Editing a minibinder against the DAC domain of DisA

The target is the DAC domain of the DNA integrity scanning protein DisA from Clostridium botulinum: DKELMNILKIMAPGTPLREGLENILRAKTGGLLILGDSDQILKLVDGGFKINSEYSPSYVYELAKMDGSIVLSSDLKKILCANAQLIPDSSIPTFETGTRHRTADRVAKQTGAIVIAISQRRNIITVYKGGIKYVLRDS

The starting binder is a helical miniprotein of 74 residues: DEQEEIDDRIVRRVERKIERYRQGRATEEEFEDLRHQIELYAMFAERNGNRRLARLLLRLLREHAEVAAARRAQ

The predicted pose of the binder on its target:
Amino acid sequence: DKELMNILKIMAPGTPLREGLENILRAKTGGLLILGDSDQILKLVDGGFKINSEYSPSYVYELAKMDGSIVLSSDLKKILCANAQLIPDSSIPTFETGTRHRTADRVAKQTGAIVIAISQRRNIITVYKGGIKYVLRDS
Amino acid sequence: DEQEEIDDRIVRRVERKIERYRQGRATEEEFEDLRHQIELYAMFAERNGNRRLARLLLRLLREHAEVAAARRAQ
Repeated sequence: DKELMNILKIMAPGTPLREGLENILRAKTGGLLILGDSDQILKLVDGGFKINSEYSPSYVYELAKMDGSIVLSSDLKKILCANAQLIPDSSIPTFETGTRHRTADRVAKQTGAIVIAISQRRNIITVYKGGIKYVLRDS
Repeated sequence: DEQEEIDDRIVRRVERKIERYRQGRATEEEFEDLRHQIELYAMFAERNGNRRLARLLLRLLREHAEVAAARRAQ
């Protein structure tokens, strides 16, 4: 499956994205990241601290401490904003129980974007895309 | 306006963290980490032309330095 393989590729250990996610996990702040800058995605983003700067694992580590979500450009080279609220259509079904993970699942289903939720309590990284759920554990 | 409200929340978050340190409710490591956060936020505000937020954050960075210096003198 080409779609799944692409997700696994960008999430591979040693990639800049994976390094940033692991930094956030070690910071024990939790996190919510959406990968993409289409109009459909940006319509769901409410507020936020404007960043518009290059992606770096250290930047997302610090920005995740602000709560809310971090929006990355579709090519993963820029951080668009942080501390933003994602407002998906609440009628979209989800089996997730926590607010962060429910939001992530719904946004991923609504937009087709990759959405990543990081749980500090469970020490896991969960990836959502169009109804596919992928749990990464590296603690 | 709405952007200023968002920016003001950022400033208040930093102010509360400085105050926690003044009250002895934050570690030296947490307070030093705060310095990096303020520097980074100010840099992003500058890059995006948000001069108001940048000025506020730079003022807080100076306050941070003054608080840190006062603690070392004790």

The site centers on a hydrophobic patch formed by the target's Phe49, Ile51, Tyr59, Leu63 and Met66, bordered by a loop carrying Gly47 and Gly48 and by charged residues including Glu54, Glu62, Lys65 and Asp67. The binder covers it mainly with its first two helices, and its third reaches target Phe49. Every structure and every effect of an edit described here is a computed prediction, not a measurement. Each step starts from the incumbent, the best design so far.

1. Binder Tyr41 goes to His and Leu53 to Val. Tyr41, on helix 2, lies against target Phe49, Leu63 and Met66, while Leu53, on helix 3, meets Phe49. The variant is predicted to bind worse, so the starting design stays. His41 keeps Phe49 and Met66 and hydrogen-bonds to target Asn83, but loses Leu63; Val53 still reaches Phe49. Binder Phe44 also loses Phe49 and Leu63. Thinner coverage of the hydrophobic patch is a likely cause, though the two edits cannot be separated.

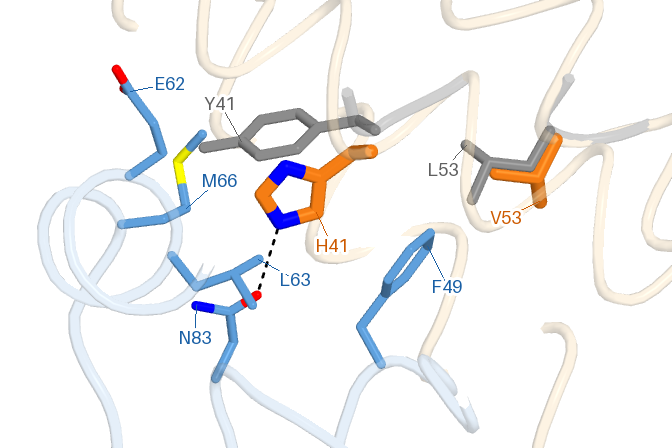
Tyr41 to His and Leu53 to Val, with old side chains in gray, new ones in orange, and target Phe49, Glu62, Leu63, Met66 and Asn83 in blue. Each close-up shows one of several predicted models, with close polar atoms joined by dashes; the text follows the consensus of the predictions, so the two can differ.

2. His36, on the binder's second helix, becomes Arg. The histidine only grazes target Glu62. This edit comes out ahead in the prediction and enters the incumbent. Arg36 also makes only marginal contact with Glu62, so packing does not explain the gain. A full positive charge near that carboxylate may supply some longer-range attraction.

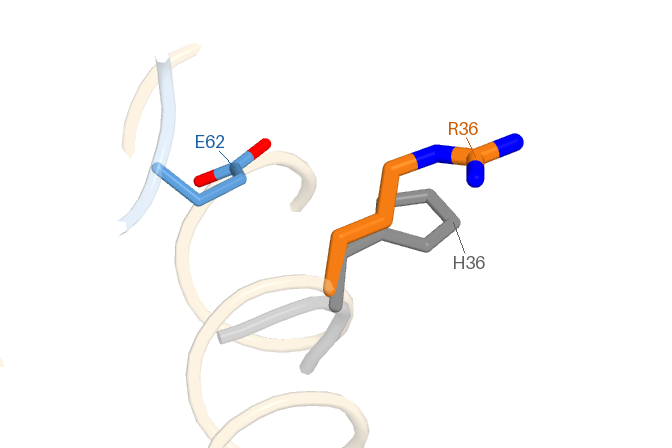
His36 to Arg, beside target Glu62.

3. Binder Ile6 and Leu53 both go to Ala. Ile6, on helix 1, rests on target Gly47, and Leu53 on target Phe49. The pair is predicted to bind far better, and both edits are carried forward. Ala6 meets Gly47 and Gly48, and Ala53 retains Phe49. Binder Asp7 now reaches Phe49, binder Ile10 reaches target Asn83, and binder Arg13 moves its hydrogen bond from the target backbone at Lys65 to Met66, although helix 2 gives up some contacts. Smaller side chains plausibly let the binder settle closer to the glycine loop, but neither alanine can be credited alone.

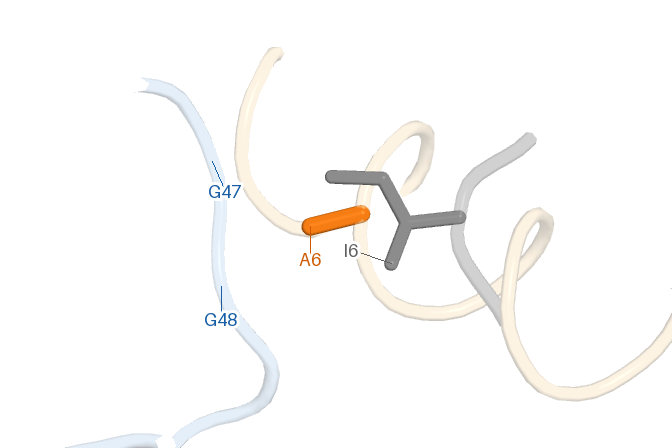
Ile6 to Ala, with target Gly47 and Gly48.

4. The binder edits are Asp7 to Val and Gln37 to Val. Asp7 touches target Phe49, and Gln37 lies against target Lys65 and Met66. Predicted binding is about the same, and the incumbent stands. Both valines keep those partners. Binder Gln3 gains contacts with target Phe49 and Lys50, while binder Arg13 and Lys17 lose hydrogen bonds to the target backbone, so gains and losses may cancel.

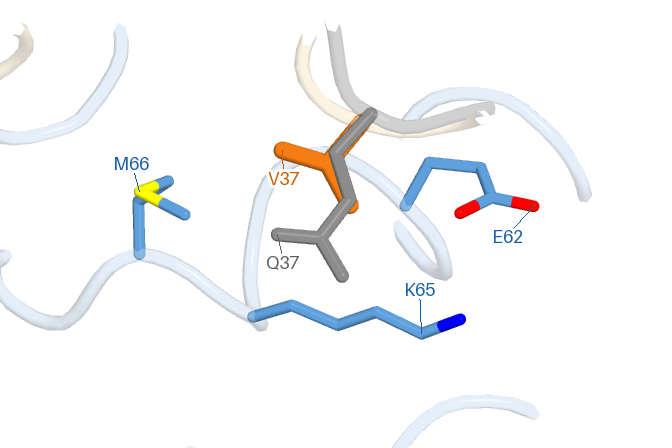
Gln37 to Val, near target Glu62, Lys65 and Met66.

5. Binder Ile10 becomes Asn and Phe44 becomes Ile. Ile10 sits against target Phe49, Met66 and Asn83, and Phe44 among target Ile51, Ser53, Tyr59 and Leu63. The variant falls far behind in the prediction and is dropped. It has no reliable placement on the target, so new contacts cannot be read. Making one central side chain polar while removing a ring from another probably weakens the hydrophobic core of the interface.

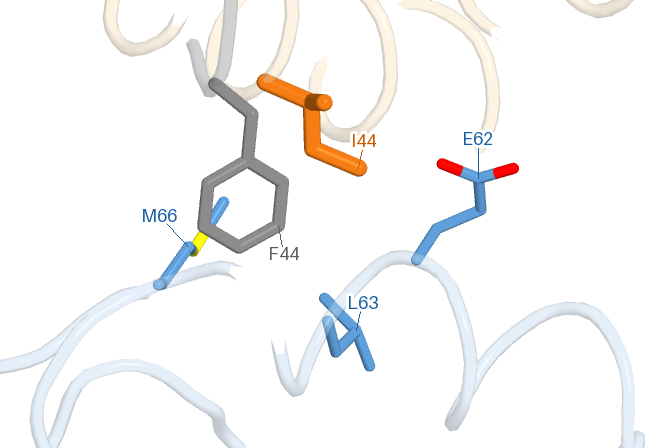
Phe44 to Ile, with the old binder laid onto the new pose and target Glu62, Leu63 and Met66 drawn.

6. Val14, on the binder's first helix, goes to Ile. The valine just brushes target Met66. The edit is expected to make little difference and is not kept. Ile14 does pack against Met66, but binder Ile10 loses its own contact there, and binder Arg13 and Lys17 lose hydrogen bonds to the target backbone. The extra carbon seems only to redistribute contact around the methionine.

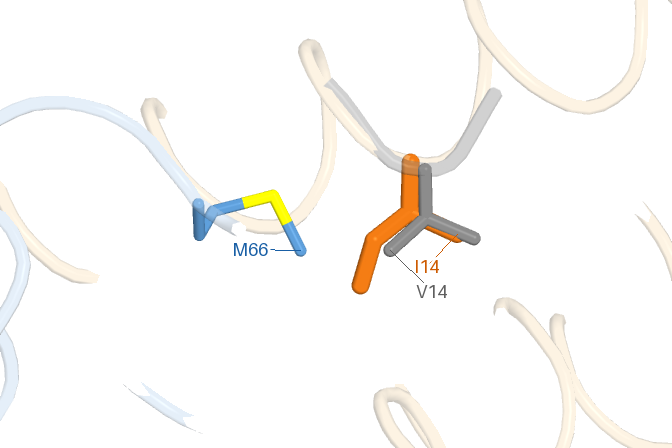
Val14 to Ile, next to target Met66.

7. This step changes binder Arg9 to Gln and Ile10 to Leu. Arg9 skims target Asp46, Gly47, Gly48 and Asn83, while Ile10 contacts Phe49, Met66 and Asn83. The prediction is about level, leaving the incumbent in place. Gln9 only grazes Asn83, and Leu10 holds Phe49 and Met66. Binder Arg13 trades its salt bridge with target Asp67 for hydrogen bonds to Asn83 and the Asp67 backbone. Leucine appears to preserve the main hydrophobic packing in this setting.

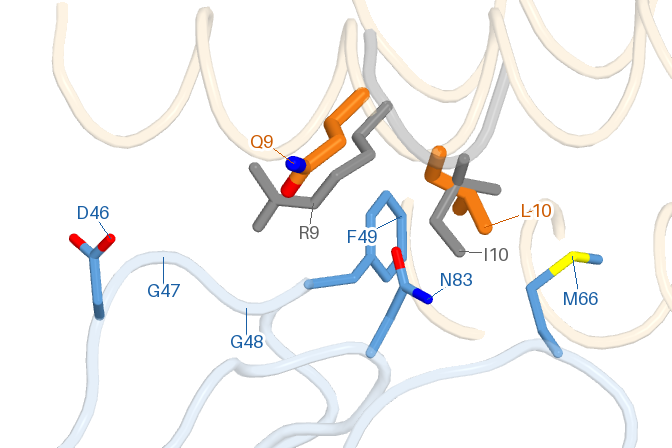
Ile10 to Leu and Arg9 to Gln, with target Asp46, Gly47, Gly48, Phe49, Met66 and Asn83.

8. Binder Arg36 goes to Tyr and Ala45 to Met. In the current incumbent, Arg36 forms a salt bridge with target Glu62, and Ala45 scarcely reaches target Phe49. Together the edits are expected to hurt badly, and neither is retained. Tyr36 makes only glancing contact with Glu62. Met45 presses on Phe49, while binder Ala6 leaves the target's glycines and binder Asp7 leaves Phe49. The lost charge pair could be responsible, as could methionine bulk wedging helix 1 off the loop.

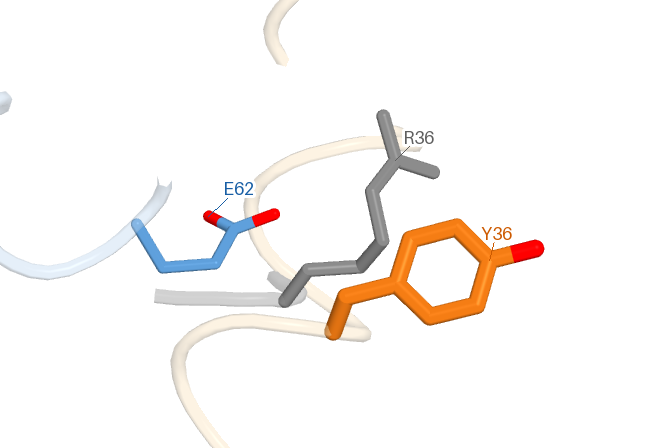
Arg36 to Tyr, beside target Glu62.

9. Binder Arg47, on helix 2, becomes Tyr. The arginine hydrogen-bonds to target Ser53 and Tyr59 and pairs with target Glu54. This design is predicted to bind far worse, so the incumbent holds. Tyr47 makes none of those bonds and only skims target Ile51, Asn52 and Ser53, though binder Asn48 gains a hydrogen bond to Asn52. The cost may lie in the lost bonds or in a rigid ring fitting this polar edge poorly.

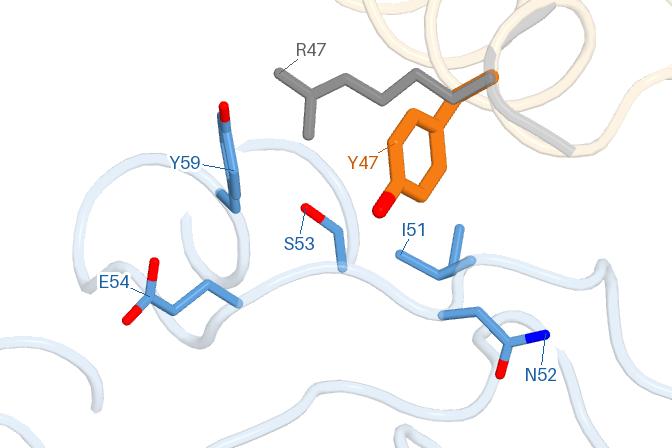
Arg47 to Tyr, with target Ile51, Asn52, Ser53, Glu54 and Tyr59.

10. Binder Arg13 goes to Lys and Arg47 to Ala. Arg13 lies on target Met66, bonds to its backbone and pairs with target Asp67; Arg47 engages target Ser53, Glu54 and Tyr59. Predicted binding hardly changes, and the edits are set aside. Lys13 keeps the Met66 packing and the salt bridge, while Ala47 has no consistent contact. Unless lysine masks a loss, the bonds of Arg47 are dispensable, which suggests that the trouble in step 9 comes from the tyrosine itself.

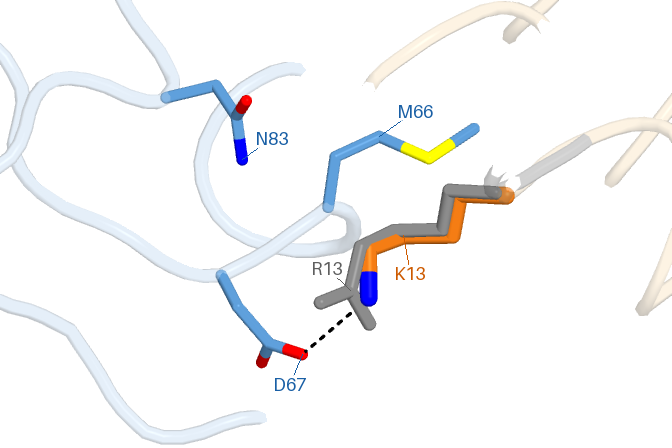
Arg13 to Lys, with target Met66, Asp67 and Asn83.

11. The binder edits are Tyr41 to Asp and Arg47 to Val. Tyr41 covers target Phe49, Leu63 and Met66 and hydrogen-bonds to the Leu63 backbone, while Arg47 meets target Ser53, Glu54 and Tyr59. The prediction puts this variant far behind, and it is discarded. Its position on the target is too uncertain to assign contacts. Since position 47 seems to tolerate alanine, the likelier cause is a carboxylate replacing a ring on the hydrophobic patch, though valine may contribute.

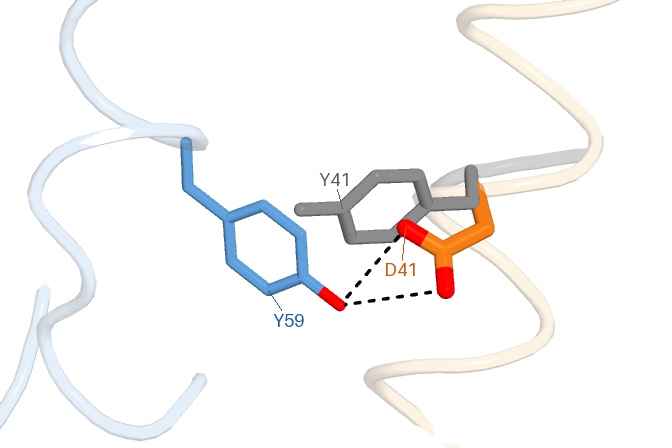
Tyr41 to Asp, with the old binder laid onto the new pose and target Tyr59 drawn.

12. Binder Gln3 becomes Glu and Arg13 becomes Lys. Gln3 lightly touches target Gly48, Phe49 and Lys50, and Arg13 engages target Met66 and Asp67. The pair is expected to help slightly and becomes the incumbent. Glu3 has no stable partner, Lys13 keeps the Met66 packing and Asp67 salt bridge, and binder Lys17 loses its bond to the backbone of target Lys65. These contacts do not explain the small gain.

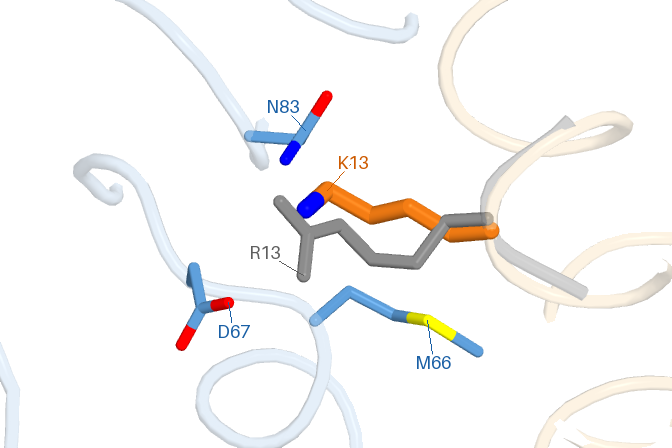
Arg13 to Lys, near target Met66, Asp67 and Asn83.

13. This step takes binder Ile10 to Thr and Phe44 to Tyr. Ile10 contacts target Phe49, Met66 and Asn83, and Phe44 contacts target Ile51, Ser53, Tyr59 and Leu63. The variant is predicted to bind worse and is not kept. Thr10 retains Phe49 and hydrogen-bonds to Asn83 but loses Met66. Tyr44 loses Tyr59, as does binder Met43. Each edit brings a hydroxyl into a largely nonpolar region, and the new polar contacts apparently do not repay the lost packing.

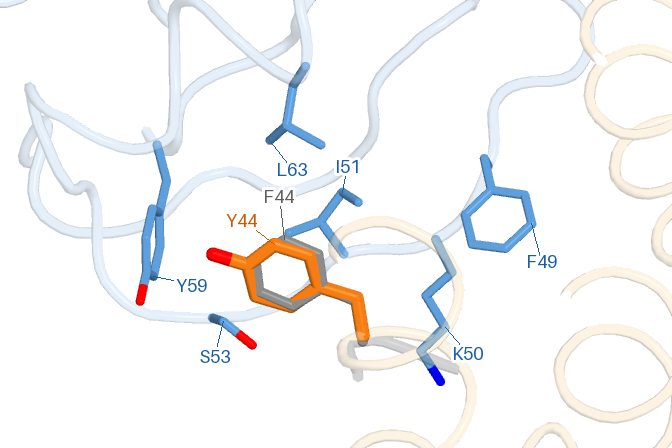
Phe44 to Tyr, among target Phe49, Lys50, Ile51, Ser53, Tyr59 and Leu63.

14. Binder Ile10, which spans target Phe49, Met66 and Asn83, goes to Gln. The edit comes out behind in the prediction, and isoleucine stays. Like threonine, Gln10 keeps Phe49 and hydrogen-bonds to Asn83 while losing Met66. Binder Lys13 also loses Met66, along with its salt bridge to target Asp67. This edit isolates position 10, and it suggests that a nonpolar side chain there is worth more than a bond to Asn83.

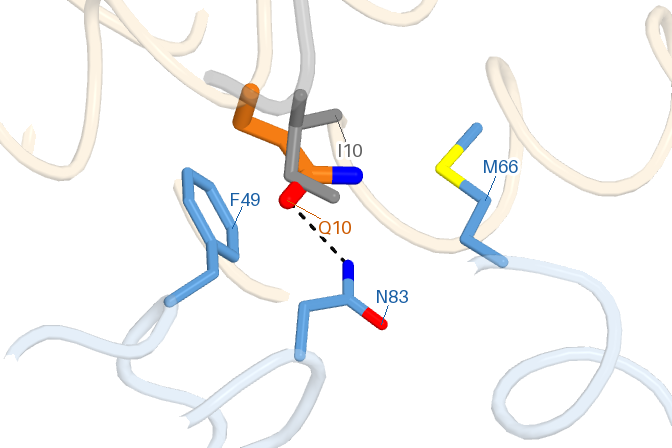
Ile10 to Gln, with target Phe49, Met66 and Asn83.

15. Binder Ile10 goes to Leu and Leu58 to Gln. Ile10 rests on target Phe49, Met66 and Asn83, whereas Leu58, on helix 3, makes no lasting target contact. The prediction is essentially a tie, so the incumbent remains. Leu10 keeps the same partners, and Gln58 stays off the interface. Binder Arg9 gains a salt bridge to target Asp46, while those to target Asp67 and Glu62 are lost. Leucine again seems an adequate substitute, with the charge pairs rearranging around it.

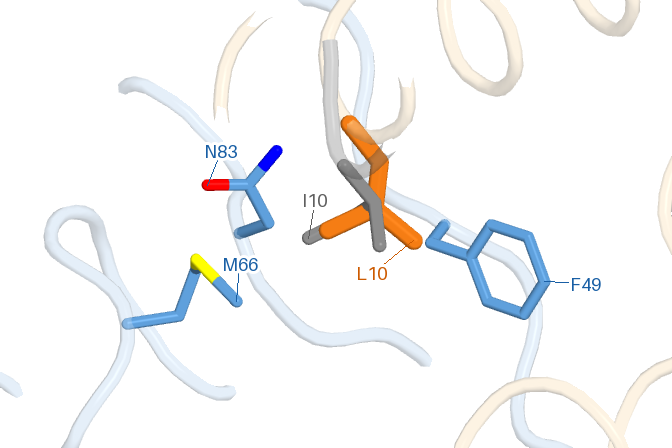
Ile10 to Leu, with target Phe49, Met66 and Asn83.

16. The binder edits are Ile10 to Leu and Gln37 to Val. Ile10 touches target Phe49, Met66 and Asn83, and Gln37 touches target Lys65 and Met66. The combination is predicted to bind far worse and is rejected. No dependable pose emerges, so contacts cannot explain it. Each edit appears in an earlier variant that changes little, albeit with different companions. Both positions border Met66, and reshaping them together may remove support that either could otherwise provide.

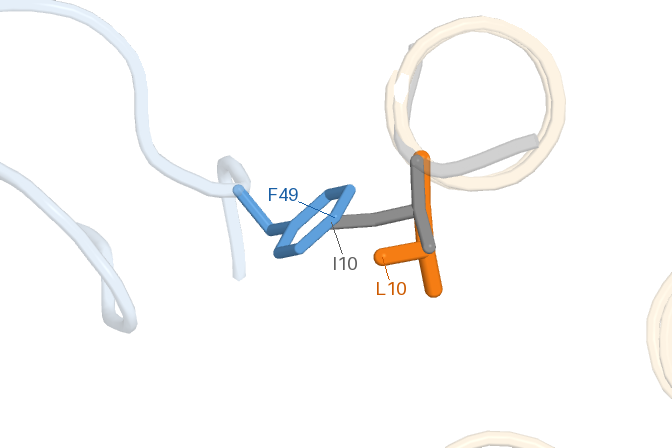
Ile10 to Leu, with the old binder laid onto the new pose and target Phe49 drawn.

The best design overall is the incumbent from step 12: DEEEEADDRIVRKVERKIERYRQGRATEEEFEDLRRQIELYAMFAERNGNRRAARLLLRLLREHAEVAAARRAQ

It carries Gln3 to Glu, Ile6 to Ala, Arg13 to Lys, His36 to Arg and Leu53 to Ala. It is predicted to bind far better than the starting design, with a confidently modelled interface.

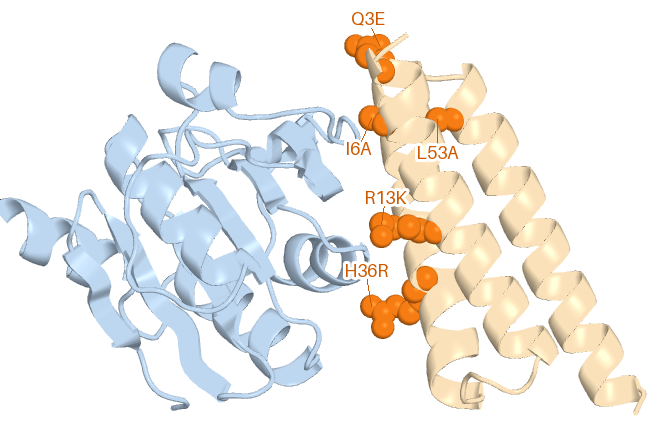
The whole final complex, with the target in pale blue, the binder in pale orange and side chains that differ from the start as orange spheres.

For this target, the predictions favor a nonpolar center, with binder Ile10, Leu40, Tyr41, Met43 and Phe44 covering target Phe49, Ile51, Tyr59, Leu63 and Met66. Binder position 10 does best with an aliphatic side chain, isoleucine being safer than leucine. Tyr41 and Phe44 look worth keeping, although they are only ever changed alongside other residues. Near the target's glycine loop and Phe49, the predictions favor small side chains, with alanines at binder positions 6 and 53 together giving the largest gain.

At the rim, they favor binder Arg36 near target Glu62 and retain Lys or Arg at binder position 13 near target Asp67, with binder Asn48 bonding to the target backbone at Lys50 and Ile51. On the binder, they argue against polar replacements in the center, tyrosine at 47, Tyr36 combined with Met45, and Leu10 combined with Val37.